Engineer: A loop lysine of the bacterial cold shock protein CspD, our target, meets both the framework and CDR3 of the starting nanobody.

The target: MAEGKIKRVTDKGFGFIETDSGSDMFFHSSALEGVNYDDLREGQLVSYNVGSGPKGPRAENVQLLED

The starting binder: QVQLQESGGGLVQPGGSLRLSCAASGFTFSDYNMSWVRQAPEKGLEWVSTINSKGDVTYYKDSVKGRFTVSRDNAKNTLYLQMNSLKPEDAAQYYCARSEKGSLSIEDLEELLRGQGTQVTVSS

A model of the two together, with the target as the first chain:
């Protein structure tokens, strides 16, 4: 379980989370839990698990952290 | 000019080990996340492992996790891949690749900045 911040949300159904190390991690809209992709905004805090995608690591089980 | 040069490939038996190296030049190596990718005959490029710019966070394709270890030496501008318990399905041309600055993924495999590769062959 890692924490990060939504950095970018594209109009193609995927986005990027800024990790604690400062690097960006890809997520696909299908990895979201409890939030619609169209409702995501840059800067929102999320929790996620690290999984493997065909083009590198990706976030799975992505959930908003209420602050 | 950005250059990446892989070495350390060879022929090994199943269960054997190899250590790959990648010499980087032409850019500030310590600013970039780096990855290993591979390509078997008649197959596309396949992501293997990624290491962050500082070298303290690593990621692996599921099928190599526990067998491969990625590392880097930023003072020597060198990326490494220690491959243990090699299987025939690991046989491929291995490339080191520079991720886009700030990214952990290789978002465009067709335009990936990579070297010429080094061949790993696994045979009984």
């Amino acid at each position: 379980m890692a924490e990060g911040k939504i950095k970018r949300v594209t109009d193609k159904g995927f986005g990027f989370i800024e990790t604690d190390s400062g690097s960006d991690m890809f997520f696909h809209s299908s990895a979201l839990e409890g939030v619609n992709y169209d409702d995501l905004r840059e800067g929102q805090l999320v929790s996620y698990n690290v999984g493997s995608g065909p083009k590198g690591p990706r976030a799975e089980n992505v959930q908003l952290l209420e602050d | 000019q950005v250059q990446l040069q892989e070495s350390g490939g060879g022929l090994v038996q199943p269960g054997g080990s190899l250590r790959l190296s990648c010499a980087a030049s032409g850019f500030t190596f310590s600013d970039y996340n780096m990855s290993w990718v591979r390509q078997a005959p008649e197959k596309g490029l396949e992501w293997v492992s990624t290491i962050n710019s500082k070298g303290d966070v690593t990621y692996y394709k599921d099928s190599v996790k526990g067998r491969f270890t990625v590392s880097r030496d930023n003072a020597k501008n060198t990326l490494y891949l220690q491959m243990n318990s090699l299987k025939p399905e690991d046989a491929a041309q291995y490339y080191c690749a520079r991720s886009e600055k700030g990214s952990l993924s290789i978002e465009d495999l067709e335009e990936l900045l990579r070297g010429q590769g080094t061949q790993v062959t696994v045979s009984s």

Analyst: That is target Lys55, with each chain numbered sequentially rather than by an antibody scheme. Every structure, gain, loss and tie here is computed, not measured.

Engineer: Binder Leu109, in CDR3, rests against that lysine. Would Leu109Trp help or hurt the interaction?

Analyst: It is predicted to help, and this mutant becomes the current lead. Trp109 still contacts target Lys55, perhaps covering more of its aliphatic stem, although binder Glu107 leaves target Phe16.

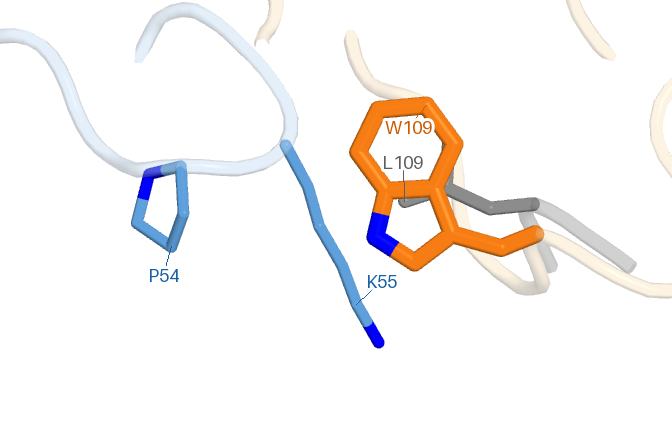
Leu109Trp beside target Pro54 and Lys55, with the old side chain gray, the new one orange and target residues blue. Here and below, any dashes link polar atoms that lie close in one sampled model; the description keeps to bonds found in a majority of the models.

Engineer: Binder Thr50 in CDR2 grazes target Pro57, and Ser105 in CDR3 hydrogen-bonds to that proline's backbone. True or false: Thr50Tyr+Ser105Gly would boost affinity.

Analyst: False; predicted affinity drops sharply. No reliable binding pose emerges. Crowding by tyrosine or loss of the serine hydroxyl could be responsible.

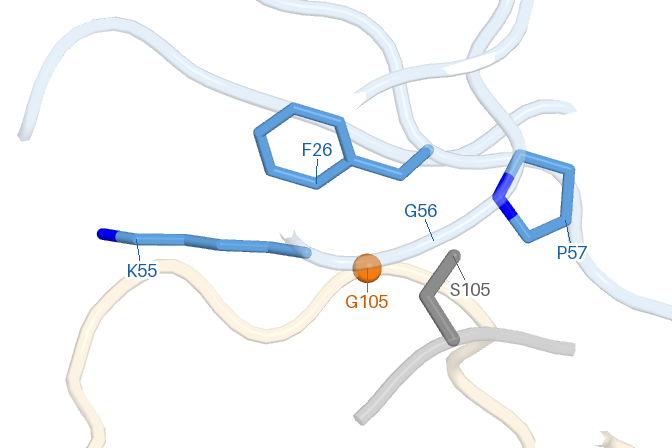
Ser105Gly with target Phe26, Lys55, Gly56 and Pro57.

Engineer: In CDR3, Ile106 and Trp109 both lie against target Lys55, and Ile106 shares a backbone hydrogen bond with it. What's the likely effect of Ile106Tyr+Trp109Met?

Analyst: Likely a loss in binding. Met109 still touches the lysine, but Tyr106 keeps only the backbone bond, and binder Ser105 loses its bond to target Pro57. Either swap might loosen the fit.

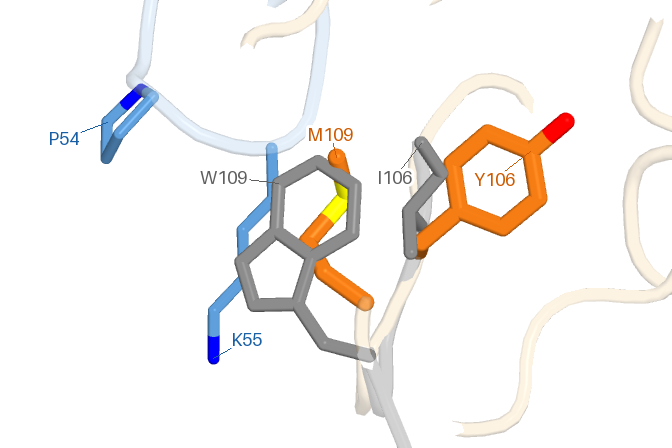
Ile106Tyr+Trp109Met beside target Pro54 and Lys55.

Engineer: Leu104 in CDR3 nestles against target Ser23, Asp24 and Met25, pairing backbones with Asp24. Describe the change in predicted affinity from Leu104Ile.

Analyst: Predicted affinity falls steeply. Ile104 keeps the pairing and contacts target Met25 and Pro57. Binder Ser105 gains a bond to target Phe26's backbone, but binder Ile106 and Glu107 lose theirs to target Lys55. Branching nearer the backbone may displace the loop.

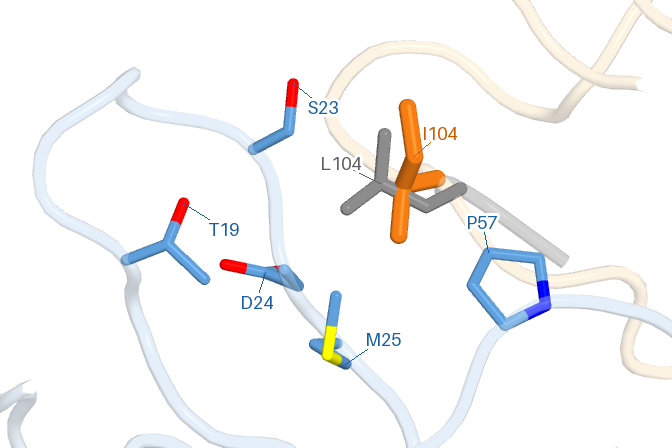
Leu104Ile with target Ser23, Asp24, Met25 and Pro57.

Engineer: Binder Ile106 holds target Lys55 through both packing and a backbone bond. Is the binder worse after Ile106Gln than the current lead?

Analyst: Yes, it is expected to bind worse. Gln106 only brushes the lysine, and binder Ser105 loses its bond to target Pro57. A polar amide probably suits the lysine's stem less than a compact hydrocarbon does.

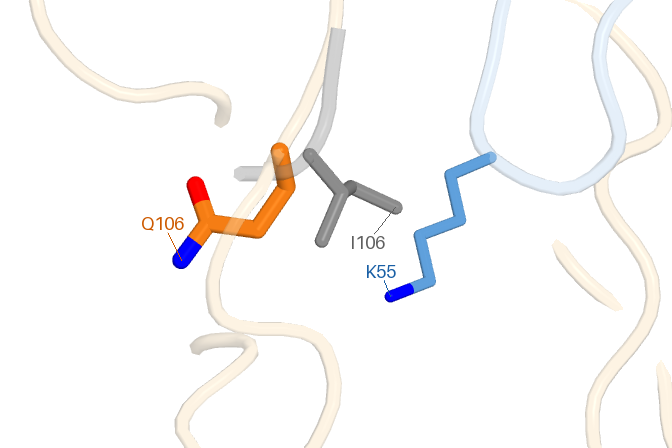
Ile106Gln beside target Lys55.

Engineer: Tyr59 in CDR2 covers target Met25, Val50 and Pro57, while binder Leu104 lines the strand around target Asp24. Would Tyr59Gly+Leu104Tyr help or hurt?

Analyst: Hurt badly, the prediction says, leaving no trustworthy pose. Removing one ring may uncover a hydrophobic patch while adding another crowds the strand, but the effects can't be separated.

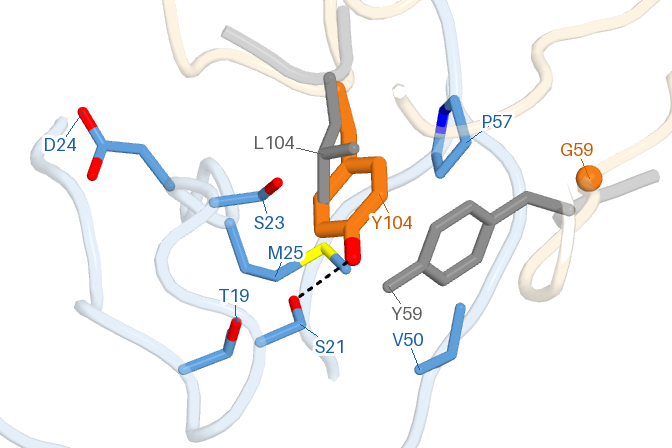
Tyr59Gly+Leu104Tyr with target Ser23, Asp24, Met25, Val50 and Pro57.

Engineer: Asn52 in CDR2 skims target Ser21 and Ser23, and binder Tyr59 sits on that patch. True or false: Asn52His+Tyr59Asp would boost affinity.

Analyst: False; computed affinity goes far down, and the binder's placement is uncertain. A charge on the hydrophobic patch is plausibly costly, though the histidine may contribute.

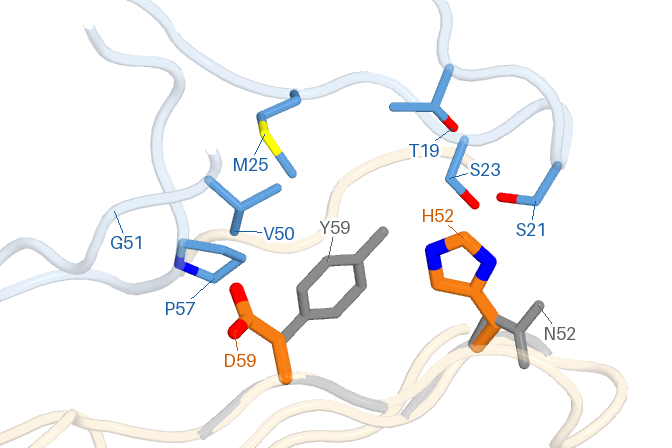
Asn52His+Tyr59Asp laid onto the current lead's pose, with target Ser21, Ser23, Met25, Val50 and Pro57.

Engineer: What's the likely effect of Tyr59Val alone, replacing the ring over target Met25, Val50 and Pro57?

Analyst: Likely a large loss in binding, with no dependable pose. Valine is hydrophobic but perhaps too short to span those residues.

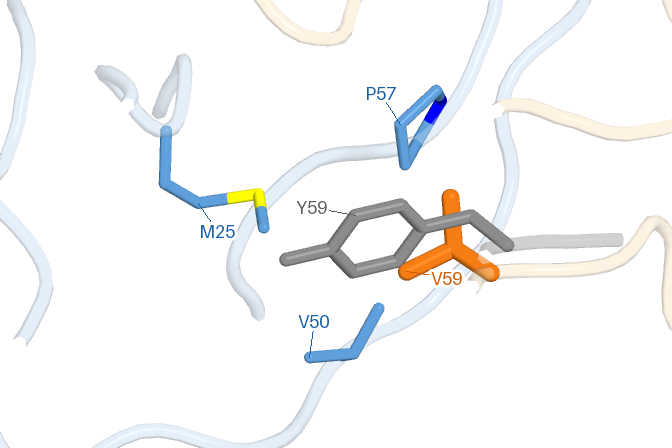
Tyr59Val with target Met25, Val50 and Pro57.

Engineer: Binder Ser105 bonds to target Pro57's backbone. Describe the change in predicted affinity from Ser105Val.

Analyst: Predicted affinity falls. Val105 touches target Phe26, Lys55, Gly56 and Pro57, and binder Leu104 reaches that proline too. However, backbone bonds from binder Leu104 to target Asp24 and binder Glu107 to target Lys55 disappear. Extra packing apparently cannot replace the hydroxyl.

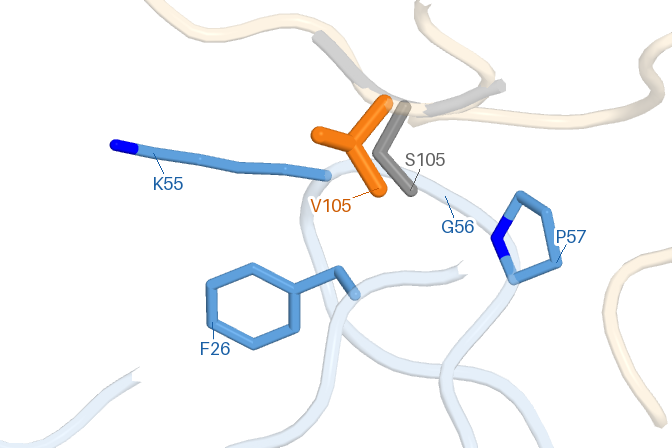
Ser105Val with target Phe26, Lys55, Gly56 and Pro57.

Engineer: Back to binder Tyr59 on the hydrophobic patch. Is the Tyr59Ile mutant a worse binder than the current lead?

Analyst: Yes, it is predicted to bind far worse, and its pose is unresolved. Taken with valine, this suggests the patch needs tyrosine's reach or flat face.

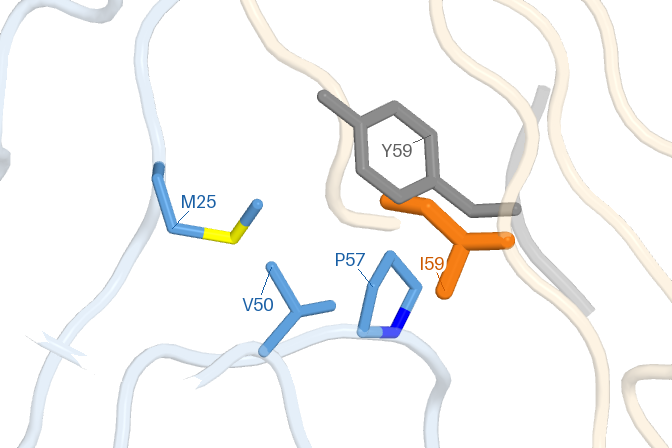
Tyr59Ile with target Met25, Val50 and Pro57.

Engineer: Binder Leu104 lies along target Ser23 through Met25. Would Leu104His help or hurt?

Analyst: It is expected to hurt greatly, and no convincing complex emerges. A polar ring probably fits poorly where leucine meets methionine.

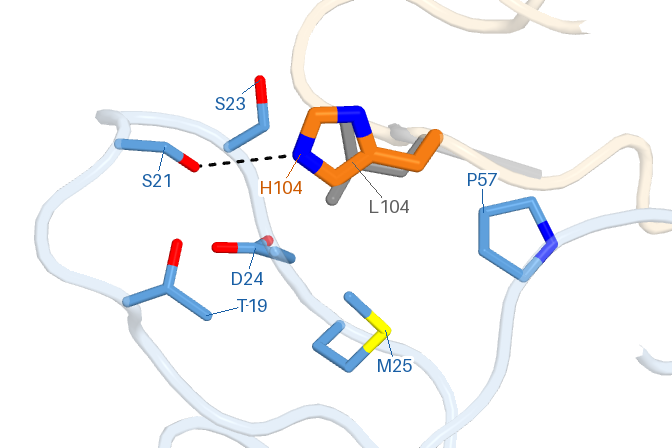
Leu104His with target Ser23, Asp24, Met25 and Pro57.

Engineer: Binder Trp109 leans on target Lys55. True or false: Trp109Ile would boost affinity.

Analyst: False; modelled affinity goes down. Ile109 makes no lasting target contact, perhaps lacking the reach. Binder Glu107 picks up target Phe26, while binder Ser105 loses its bond to target Pro57.

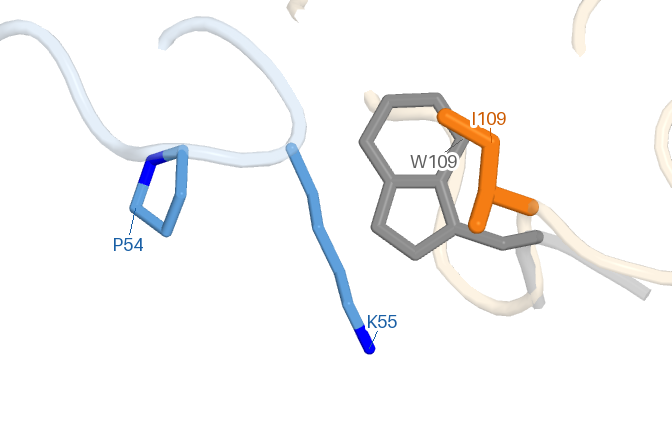
Trp109Ile beside target Pro54 and Lys55.

Engineer: Binder Asn52 grazes target Ser21 and Ser23, while Lys101 in CDR3 has no consistent partner on the target. What's the likely effect of Asn52Val+Lys101Asn?

Analyst: Likely a gain in binding, and both swaps join the current lead. Val52 grazes the same serines, Asn101 brushes target Asp24, and binder Glu107 loses its backbone bond to target Lys55. These contacts don't explain the gain, and neither swap can take sole credit.

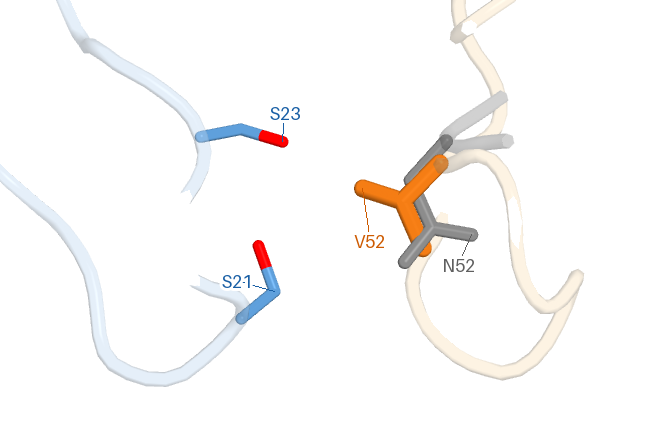
Asn52Val beside target Ser21 and Ser23.

Engineer: Ser99 in CDR3 makes no stable contact with the target. Describe the change in predicted affinity from Ser99Leu.

Analyst: Predicted affinity rises, so this mutant is now the current lead. Leu99 makes no stable contact either, so the interface offers no explanation. It might support the loop's shape.

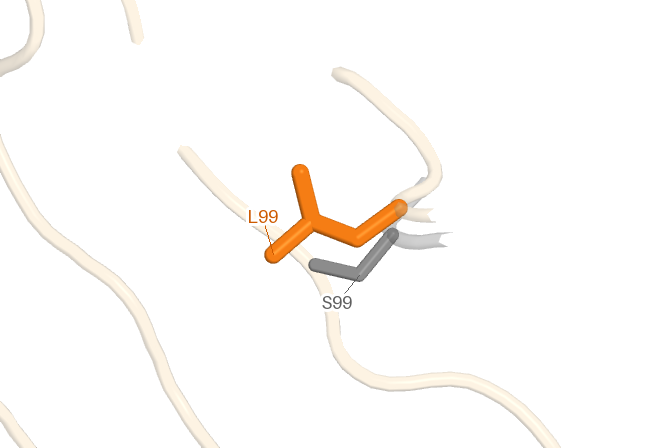
Ser99Leu, with no target residue near enough to draw.

Engineer: Binder Ser105 still bonds to target Pro57's backbone. With Ser105Val in this new background, is the binder worse than the current lead?

Analyst: Yes, it is predicted to bind worse. Val105 again meets target Phe26, Lys55, Gly56 and Pro57, and binder framework residues Tyr60 and Asp62 gain hydrogen bonds to target Ser52. The missing hydroxyl remains the likely cost.

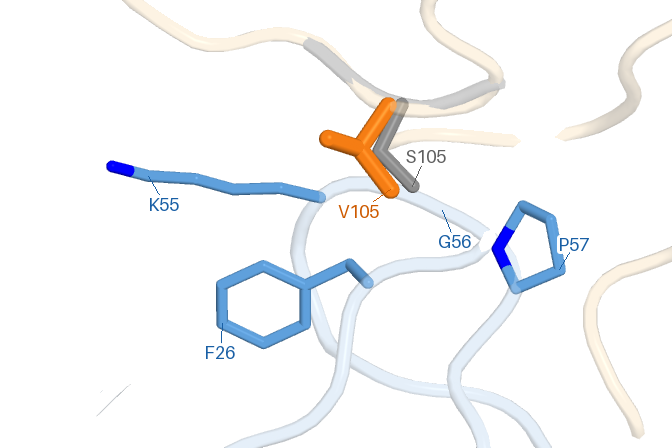
Ser105Val with target Phe26, Lys55, Gly56 and Pro57.

Engineer: Would Trp109Phe, changing the ring that rests on target Lys55, help or hurt?

Analyst: Neither, really, by prediction, so Trp109 stays. Phe109 keeps the lysine contact, though binder Ile106 no longer packs there. A smaller aromatic face seems sufficient.

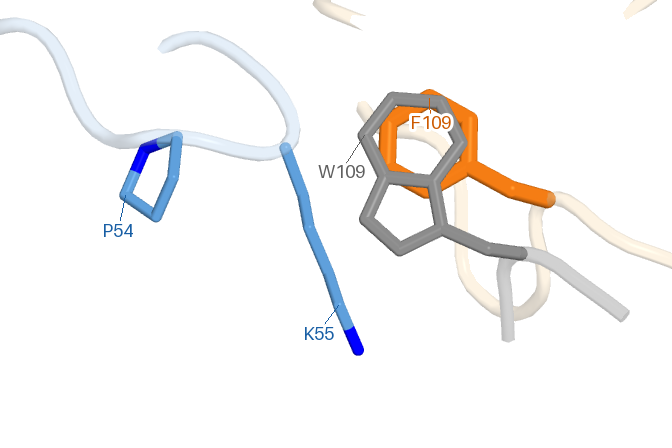
Trp109Phe beside target Pro54 and Lys55.

Engineer: Which design comes out best overall?

Analyst: The one carrying Asn52Val+Ser99Leu+Lys101Asn+Leu109Trp. It is predicted to bind far better than the start, with moderate confidence in its interface.

Its sequence: QVQLQESGGGLVQPGGSLRLSCAASGFTFSDYNMSWVRQAPEKGLEWVSTIVSKGDVTYYKDSVKGRFTVSRDNAKNTLYLQMNSLKPEDAAQYYCARLENGSLSIEDWEELLRGQGTQVTVSS

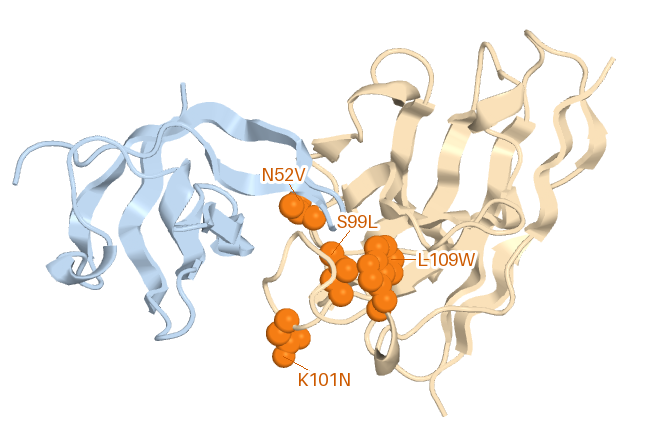
The final complex, with the target pale blue, the binder pale orange and side chains that differ from the start as orange spheres.

Engineer: What does this target want from a binder?

Analyst: The predictions favor a CDR3 that bridges target Asp24 and Lys55 through backbone bonds, from binder Gly102 and Leu104 to the aspartate and from Ile106 and Glu107 to the lysine. Binder Asn33 bonds to target Ser23, and framework Trp47 covers target Lys55 through Pro57, though neither is varied here.

For binder side chains, they favor tyrosine at 59 over the hydrophobic patch, leucine at 104 along the strand and serine at 105 for its hydrogen bond. Around the lysine, they prefer isoleucine at 106 and tryptophan or phenylalanine at 109. Leu99 and the Val52 and Asn101 pair are also favored, for unclear reasons.

They argue most strongly against smaller aliphatic residues at 59 and isoleucine or histidine at 104, and also against valine at 105, glutamine at 106 and isoleucine at 109.